# Shaping a nanobody against a DUF2623 protein

The target is a DUF2623 family protein from Burkholderiaceae, possibly a single domain of it. The binding site is mostly helical, with adjoining loops, and mixes hydrophobic side chains with polar and acidic ones.

Target sequence: MTQRTNMATTLFEVGFQAGLDADEAPDAFDMSRYKQHYVLGFVVGRSIVESGQRASRMAGAAMAGELGARYSLPLDLLLVELEFSLEQKEKVRSSYEKITEGAKNG

Starting nanobody: QVQLVESGGGLVQAGGSLRLSCAASGSTFSDLAMGWYRQAPGKQRDFLAVISSDGSKFYADSVKGRFTISRDNAKNTAYLQMNSLKVEDTAVYYCAAYEFGGRTQRYWGQGTQVTVSS

Predicted structure:
């Protein structure tokens, strides 16, 4: 394996392919062993699959927010790394906050 | 089966710009996600960008701010606009398409050569 010019980008790519290929999203415990950029890649891959499988324009954004919160990715990282429309960004935020608010109550 | 044909590659000076095109057939294009990868000689094929069916986009850190992925569903075509090109961007560039169903299936184009001279 030759050297890489950006290690974070490589972890994104491995996670991204895993997210595209997965049958289901792992729980937060299983995902906790992975580094942040792998987890981000996974969430991106799952978001794209969800967008392709649903009629709703917001389905991918909702998935990104939900999984991002469950896997403890910073919200700012999600919004910087994924280029969403303003409407989609609002959906990411609301879906993210729904999970973090639920965790406080649990 | 999805078929993909890249075009727009060539020789360009460092600092220049180039736009790649990827024409898709064999599936409903608006349902596909589209991606771009590249492979330099002796290296792994690297992810660059993806655009979902709903238009959301993601970029590898190495090209963020310089490359823009887009799609034109009326023309069944995805694009990669490459600005501020560097010699290290020299590679064969591949289009990918992702078809969703029970399992995600990925399709590749033949590749188009981009060469950036100093």
């Amino acid at each position: 394996m030759t050297q890489r010019t950006n290690m974070a980008t490589t972890l994104f790519e491995v996670g991204f392919q895993a997210g595209l290929d997965a049958d289901e999203a792992p729980d937060a415990f299983d995902m906790s062993r992975y580094k942040q950029h792998y987890v981000l890649g996974f969430v991106v891959g799952r978001s794209i699959v969800e967008s392709g499988q649903r009629a709703s324009r917001m389905a991918g954004a909702a998935m990104a927010g939900e999984l991002g919160a469950r896997y403890s990715l910073p919200l700012d990282l999600l919004l910087v790394e994924l280029e969403f429309s303003l409407e989609q960004k609002e959906k990411v935020r609301s879906s993210y906050e729904k999970i973090t608010e639920g965790a406080k109550n649990g | 089966q999805v078929q993909l044909v890249e075009s727009g590659g060539g020789l360009v000076q460092a600092g220049g710009s180039l736009r790649l095109s990827c024409a898709a057939s064999g599936s409903t294009f608006s349902d596909l996600a589209m991606g771009w990868y590249r492979q330099a000689p002796g290296k792994q094929r690297d992810f660059l960008a993806v655009i979902s069916s709903d238009g959301s986009k993601f970029y590898a850190d190495s090209v963020k701010g310089r490359f823009t992925i887009s799609r034109d569903n009326a023309k069944n075509t995805a694009y990669l606009q490459m600005n501020s090109l560097k010699v290290e961007d020299t590679a064969v560039y591949y289009c990918a398409a992702y078809e969703f169903g029970g399992r995600t299936q990925r399709y590749w184009g033949q590749g188009t050569q981009v060469t950036v001279s100093s």

All structures and binding effects here are computed, and would need experiments to confirm them. Residues are numbered sequentially along each chain, not by an antibody scheme. Each design edits the template, meaning the best nanobody so far, and is compared with it.

## 1. Ser56Asp + Thr104Gln

Q: Ser56 in CDR2 rests against target Phe84, and Thr104 in CDR3 hydrogen-bonds to the backbone of target Leu20. What does Ser56Asp + Thr104Gln do?

A: Predicted binding is much weaker, and no reliable complex emerges. A charge beside an aromatic ring may be costly, but either edit could be responsible.

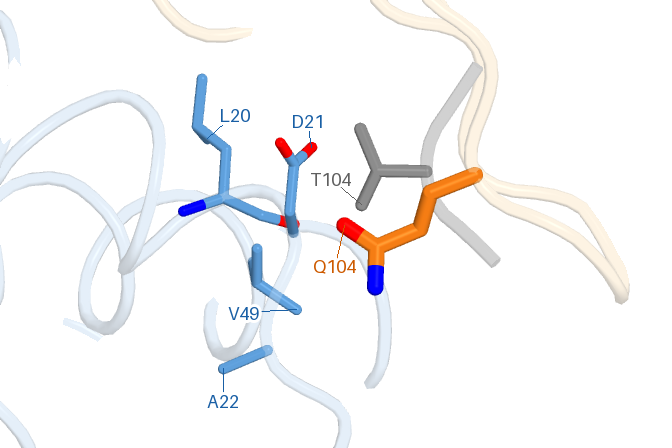
Thr104Gln, with the old side chain gray, the new one orange, and target Leu20, Asp21, Ala22 and Val49 blue. Here and below, any dashes link polar atoms that lie close in one sampled model; the text follows the consensus of the predictions, so the two can differ.

## 2. Tyr59Glu + Arg106Gly

Q: Tyr59 in CDR2 grazes target Glu81 and Glu83, while Arg106 in CDR3 hydrogen-bonds to target Gln17. How does Tyr59Glu + Arg106Gly fare?

A: The pair is predicted to diminish binding sharply, leaving the nanobody's placement uncertain. The target's glutamates may repel the new one, and glycine may loosen CDR3.

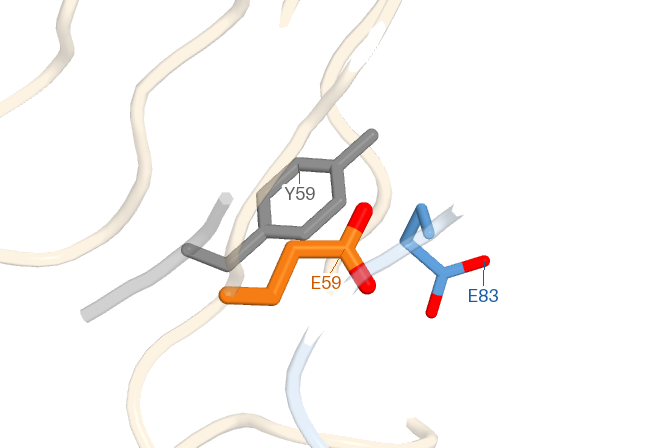
Tyr59Glu beside target Glu83.

## 3. Phe58Pro + Tyr59Trp

Q: Phe58 in CDR2 lies against target Phe12, Val44, Glu81 and Leu82, and Tyr59 skims target Glu81 and Glu83. What follows from Phe58Pro + Tyr59Trp?

A: Predicted binding is weaker. The nanobody shifts, setting Pro58 against target Val44, Ile48 and Phe84, and Trp59 against target Phe12. Framework Lys64 loses its salt bridge to target Glu81, which may outweigh moving framework Asp61 away from that same negative charge.

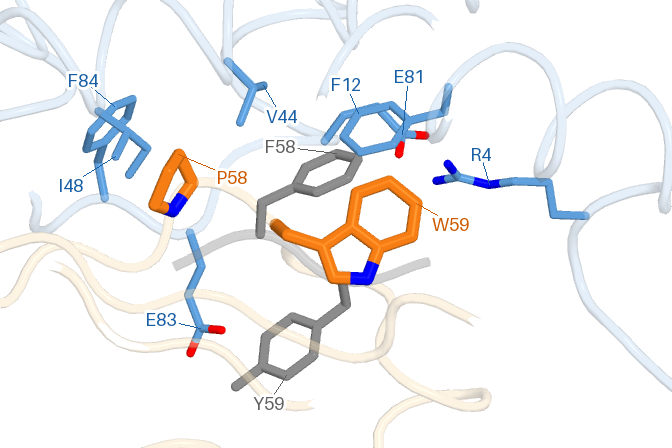
Phe58Pro + Tyr59Trp among target residues including Phe12, Val44, Ile48 and Phe84.

## 4. Ser53Asn

Q: Ser53 in CDR2 hydrogen-bonds to the backbone of target Ser51. What happens with Ser53Asn?

A: This edit is predicted to boost binding greatly, and the design becomes the template. Asn53 keeps the backbone bond, bonds to the side chain of target Ser51 as well, and nestles against that residue. Its longer amide, both donor and acceptor, probably reaches partners that serine cannot engage together.

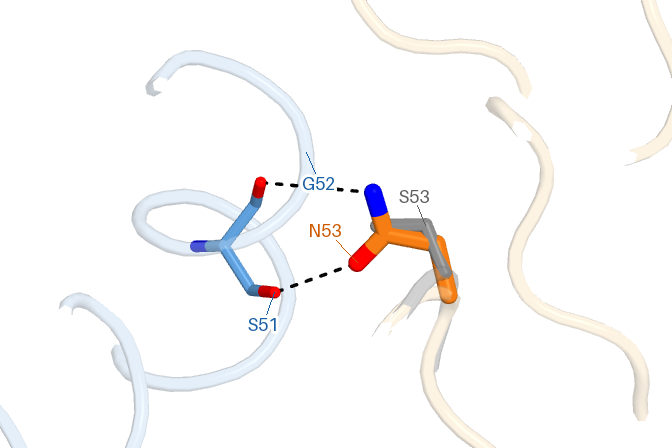
Ser53Asn with target Ser51 and Gly52.

## 5. Ser56Thr + Phe100Leu

Q: Ser56 contacts target Phe84, and Phe100 in CDR3 covers target Ile48, Val49 and Gly52. What should we expect of Ser56Thr + Phe100Leu?

A: Much weaker binding is predicted. In a shifted pose, Thr56 meets target Ser51 and Leu100 has no lasting partner. Arg106 gains a salt bridge to target Glu13, but framework Phe47 leaves target Phe16 and Asn53 loses its backbone bond. The new contacts apparently cannot replace the old.

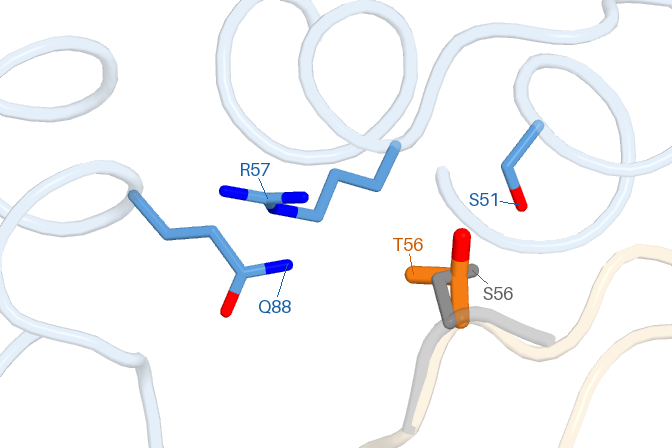
Ser56Thr near target Ser51, Arg57 and Gln88, with the old binder laid onto the new pose.

## 6. Asp54Ser + Phe100Tyr

Q: Asp54 in CDR2 hydrogen-bonds to target Ser51 and, through its backbone, to target Gln88. Phe100 sits on target Ile48, Val49 and Gly52. Where does Asp54Ser + Phe100Tyr lead?

A: Predicted binding is far weaker, with no dependable pose. Tyrosine may push a hydroxyl into a nonpolar patch, or serine may fall short of target Ser51.

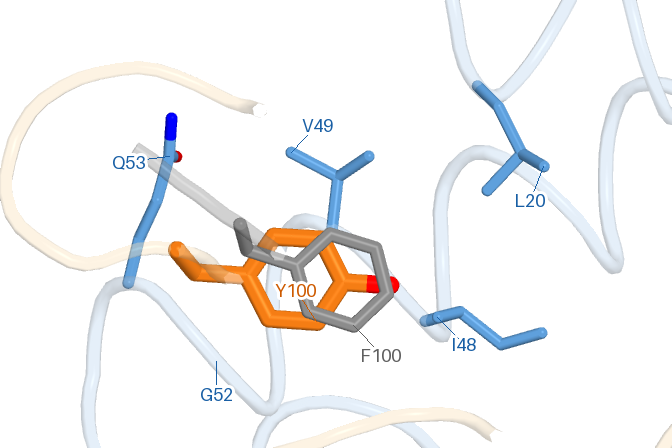
Phe100Tyr with target Leu20, Ile48, Val49, Gly52 and Gln53.

## 7. Ser52Asn

Q: Ser52 in CDR2 only brushes target Ile48 and Ser51. What does Ser52Asn bring?

A: It is predicted to diminish binding. Asn52 presses against target Ile48, but nearby Asp54 loses its hydrogen bond to target Ser51. The extra bulk seems to disturb the loop's polar contacts.

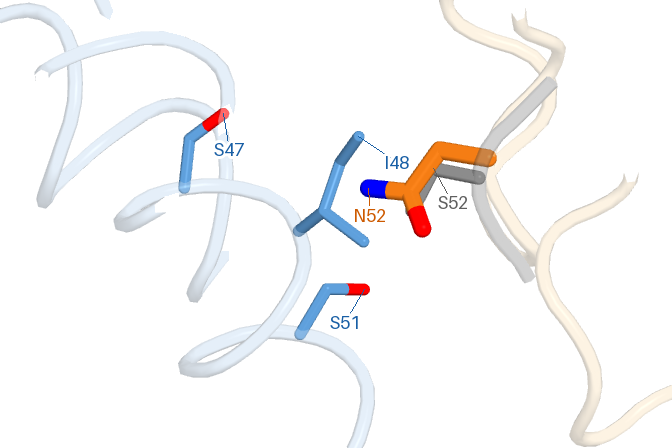
Ser52Asn beside target Ser47, Ile48 and Ser51.

## 8. Lys57Gln + Thr104Trp

Q: Lys57 in CDR2 holds target Glu83 through packing, a salt bridge and a hydrogen bond between backbones. Thr104 bonds to the backbone of target Leu20. How about Lys57Gln + Thr104Trp?

A: Binding is predicted to be much weaker, and the complex cannot be modelled with confidence. Glutamine removes a favorable charge and tryptophan replaces a small hydroxyl-bearing side chain with a bulky one; either might matter.

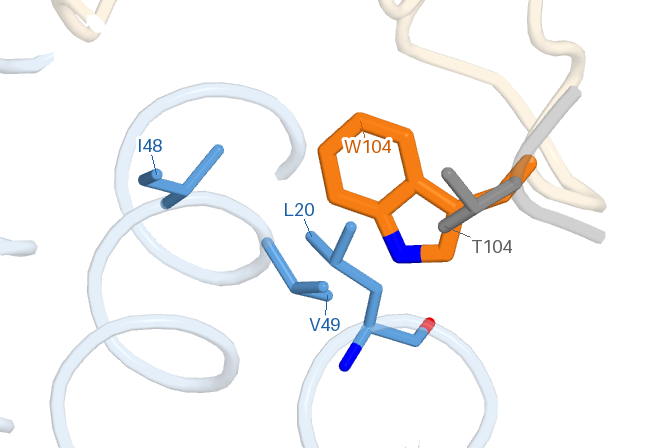
Thr104Trp near target Leu20, Ile48 and Val49.

## 9. Ala33Ile + Arg106Ser

Q: Ala33 in CDR1 scarcely reaches target Ile48, and Arg106 hydrogen-bonds to target Gln17. What comes of Ala33Ile + Arg106Ser?

A: Together they are predicted to diminish binding greatly. Ile33 contacts target Ile48 and Val49, while Ser106 finds no stable partner. The nanobody moves, and although Ser52 gains bonds to the target backbone, Asn53 loses its bonds to target Ser51. Isoleucine may wedge the interface out of register.

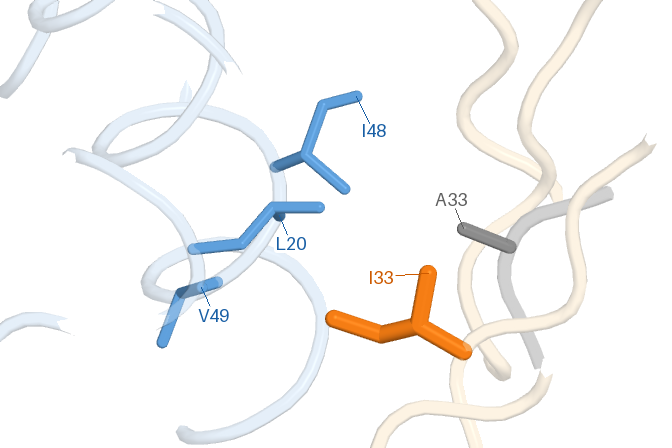
Ala33Ile with target Leu20, Ile48 and Val49.

## 10. Asn53Thr + Lys57Asn

Q: Asn53 bonds to the backbone and side chain of target Ser51, and Lys57 pairs with target Glu83 by backbone and charge. What does Asn53Thr + Lys57Asn do?

A: Predicted binding is far weaker, without a trustworthy pose. Threonine probably lacks the amide's reach and asparagine cannot form a salt bridge, though their effects are not separated here.

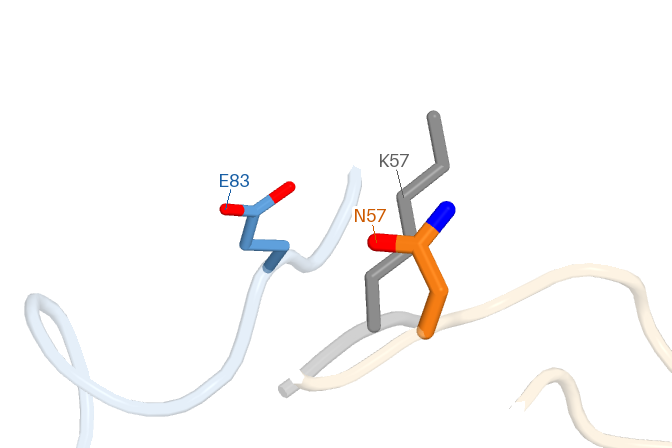
Lys57Asn beside target Glu83.

## 11. Asp54Trp + Lys57Met

Q: Asp54 bonds to target Ser51 and Gln88, while Lys57 engages target Glu83. How does Asp54Trp + Lys57Met compare?

A: These edits are predicted to diminish binding severely, and no convincing arrangement appears. Hydrophobic replacements plausibly suit these polar partners poorly.

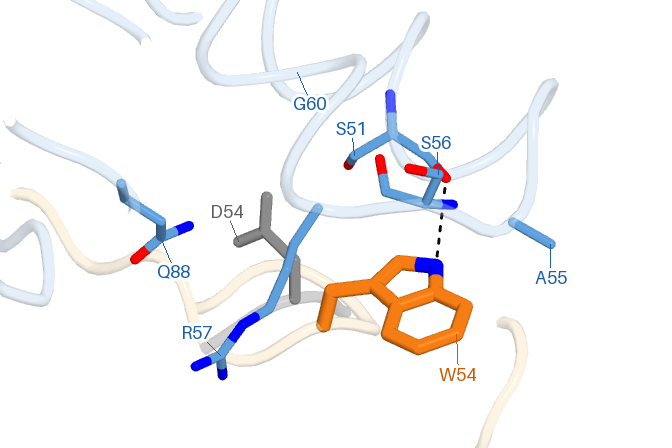
Asp54Trp among target residues including Ser51, Arg57 and Gln88.

## 12. Phe100Ser

Q: The ring of Phe100 lies across target Ile48, Val49 and Gly52. What is the effect of Phe100Ser alone?

A: Predicted binding becomes much weaker, with no settled pose. Small, polar serine presumably cannot cover this nonpolar stretch of helix, where the target's glycine leaves room for a ring.

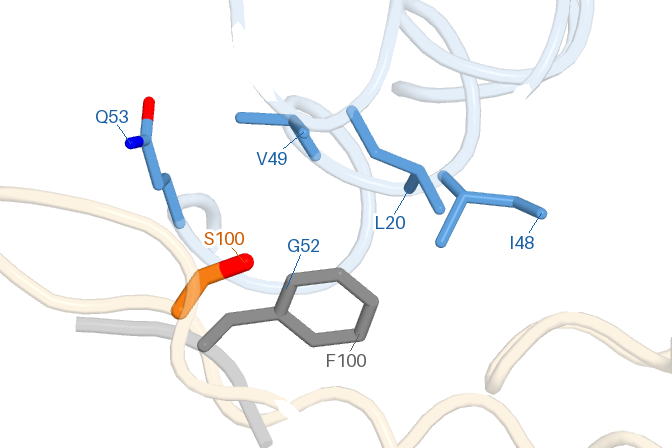
Phe100Ser with target Leu20, Ile48, Val49, Gly52 and Gln53.

## 13. Tyr98Lys + Arg106Asp

Q: In CDR3, Tyr98 leans on target Leu20 and Arg106 bonds to target Gln17. What happens with Tyr98Lys + Arg106Asp?

A: Far weaker binding is predicted, and the docking is uncertain. Lysine may be a poor substitute for a ring against leucine, although the charge reversal at position 106 could also contribute.

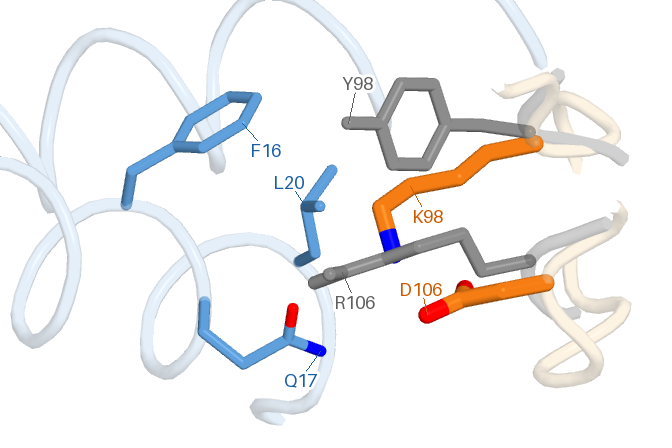
Tyr98Lys + Arg106Asp laid onto the earlier design's pose, with target Phe16, Gln17 and Leu20.

## 14. Ser56Ala + Gly101Arg

Q: Ser56 touches target Phe84, and the backbone of Gly101 in CDR3 bonds to target Gln53. Where does Ser56Ala + Gly101Arg leave us?

A: Predicted binding is essentially unchanged, so the template stays. Ala56 still meets target Phe84, suggesting that the hydroxyl is dispensable. Arg101 makes no persistent contact, but binder Gly102 takes over the bond to target Gln53. A new bond from binder Tyr37 to target Gln17 may offset the loss of Lys57's salt bridge.

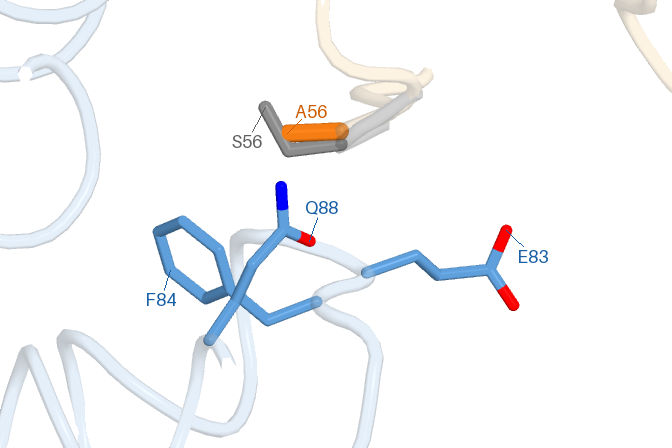
Ser56Ala near target Glu83, Phe84 and Gln88.

## 15. Gly55Asp + Ser56Gly

Q: In CDR2, Gly55 grazes target Glu83 and Ser56 rests on target Phe84. What should we expect of Gly55Asp + Ser56Gly?

A: Predicted binding is stronger, and both edits join Ser53Asn in the template. Asp55 only skims target Glu83, as Gly56 does target Glu83 and Phe84. Binder Arg103 gains a salt bridge to target Asp23, while Lys57 loses its own to target Glu83. The local contacts do not explain the gain; moving the glycine may ease the loop's turn.

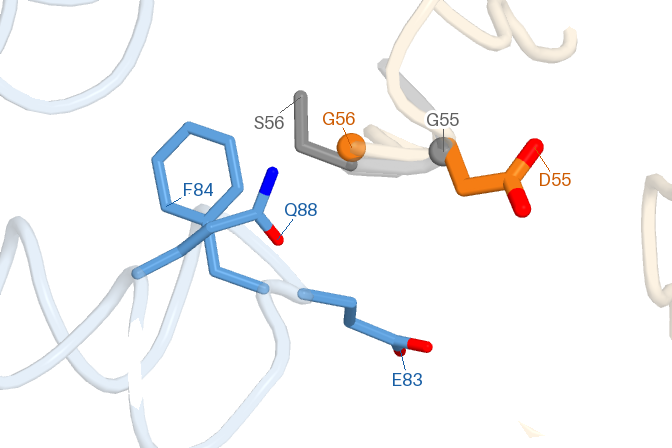
Gly55Asp + Ser56Gly with target Glu83, Phe84 and Gln88.

## 16. Phe100Trp

Q: Phe100 still covers target Ile48, Val49 and Gly52. How does Phe100Trp fare?

A: It is predicted to diminish binding greatly. Trp100 keeps those contacts and adds target Leu20, so contacts alone do not account for the result. Since serine also fares badly, as do leucine and tyrosine in paired edits, the patch seems to favor phenylalanine's particular shape and nonpolar character.

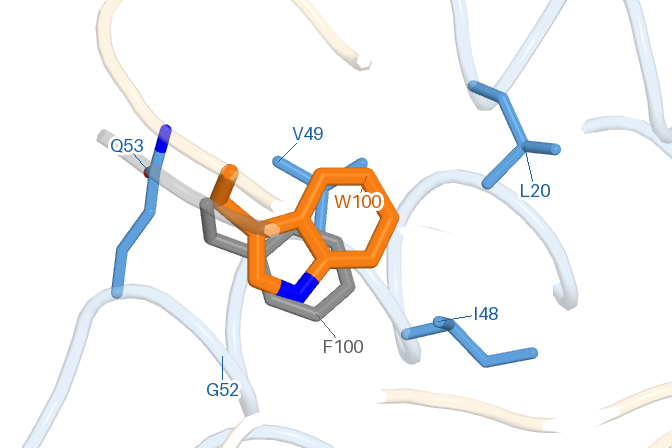
Phe100Trp with target Leu20, Ile48, Val49, Gly52 and Gln53.

## 17. Val50Phe + Phe58Ile

Q: Val50 in CDR2 sits against target Phe16 and Ile48, and Phe58 in this template against target Val44. What follows from Val50Phe + Phe58Ile?

A: Predicted binding is much weaker. Phe50 additionally reaches target Leu20, and Ile58 meets target Phe12, Phe16, Val44 and Leu82. However, Phe47 loses its backbone bond to target Glu13, and Asn53 its bond to the backbone of target Ser51. Repacking the center may pull these hydrogen bonds out of alignment.

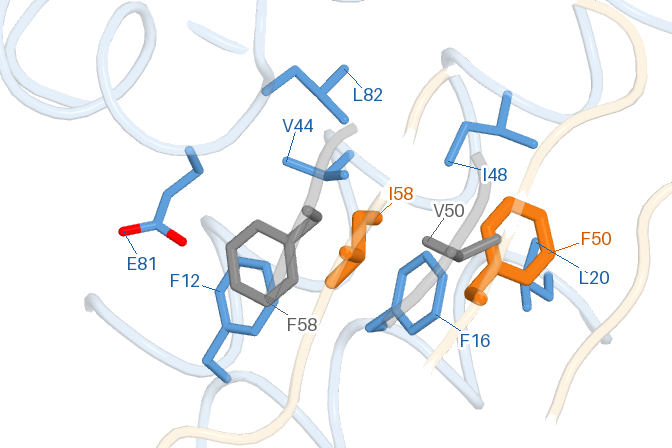
Val50Phe + Phe58Ile among target residues including Phe12, Phe16, Leu20, Val44 and Ile48.

## 18. Ser52Ala + Arg106Gln

Q: Ser52 brushes target Ile48 and Ser51, and Arg106 hydrogen-bonds to target Gln17. What does Ser52Ala + Arg106Gln do?

A: The pair is predicted to boost binding and enters the template. Ala52 lightly touches target Ile48, and Gln106 only grazes target Gln17. Asn53 regains close packing against target Ser51, while Arg103 loses its salt bridge. Alanine may help CDR2 settle, though neither edit is tested alone. The Arg106 hydrogen bond appears dispensable, so its loss need not explain the earlier outcomes at that position.

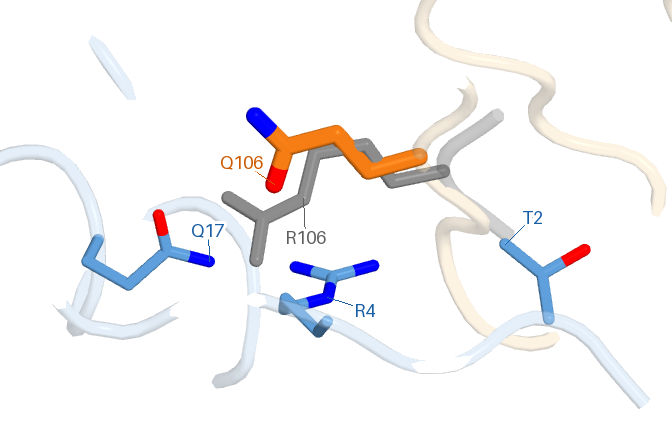
Arg106Gln with target Thr2, Arg4 and Gln17.

## What this target wants

The best design overall carries Ser52Ala + Ser53Asn + Gly55Asp + Ser56Gly + Arg106Gln, and its predicted binding is much stronger than the starting nanobody's, with a confidently modelled interface.

Final sequence: QVQLVESGGGLVQAGGSLRLSCAASGSTFSDLAMGWYRQAPGKQRDFLAVIANDDGKFYADSVKGRFTISRDNAKNTAYLQMNSLKVEDTAVYYCAAYEFGGRTQQYWGQGTQVTVSS

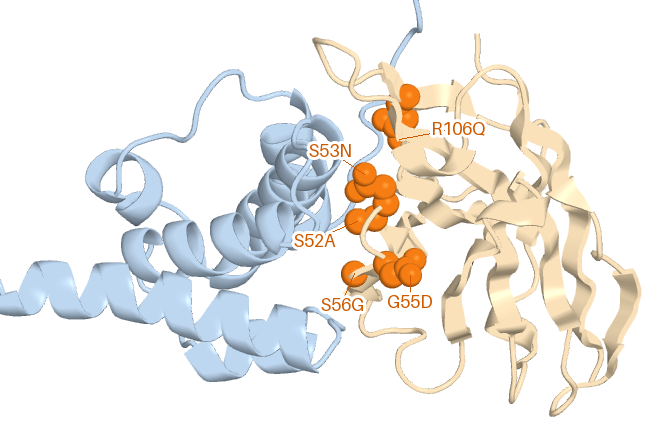
The whole final complex, with the target pale blue, the binder pale orange and side chains that differ from the start as orange spheres.

The predictions favor keeping the binder's hydrophobic center: Phe47, Val50, Phe58 and Tyr98 over the surface formed by target Phe12, Phe16, Leu20, Val44 and Ile48, and phenylalanine at position 100 over target Ile48, Val49 and Gly52.

Around that center they favor well-placed polar groups, above all the amide of Asn53 on target Ser51, the only gain traced to a single edit. Asp54 also bonds to target Ser51, Lys57 pairs backbones with target Glu83, Lys64 forms a salt bridge with target Glu81, and Thr104 bonds to the backbone of target Leu20. Small residues suit binder positions 52 and 56, as Ala52 paired with Gln106 and Gly56 paired with Asp55.

The predictions argue against resizing Phe100, putting hydrophobic residues at binder positions 54 and 57 together, or adding bulk at positions 33, 50 and 52. Designs that gain packing there while losing hydrogen bonds to target Ser51 are consistently predicted to bind more weakly.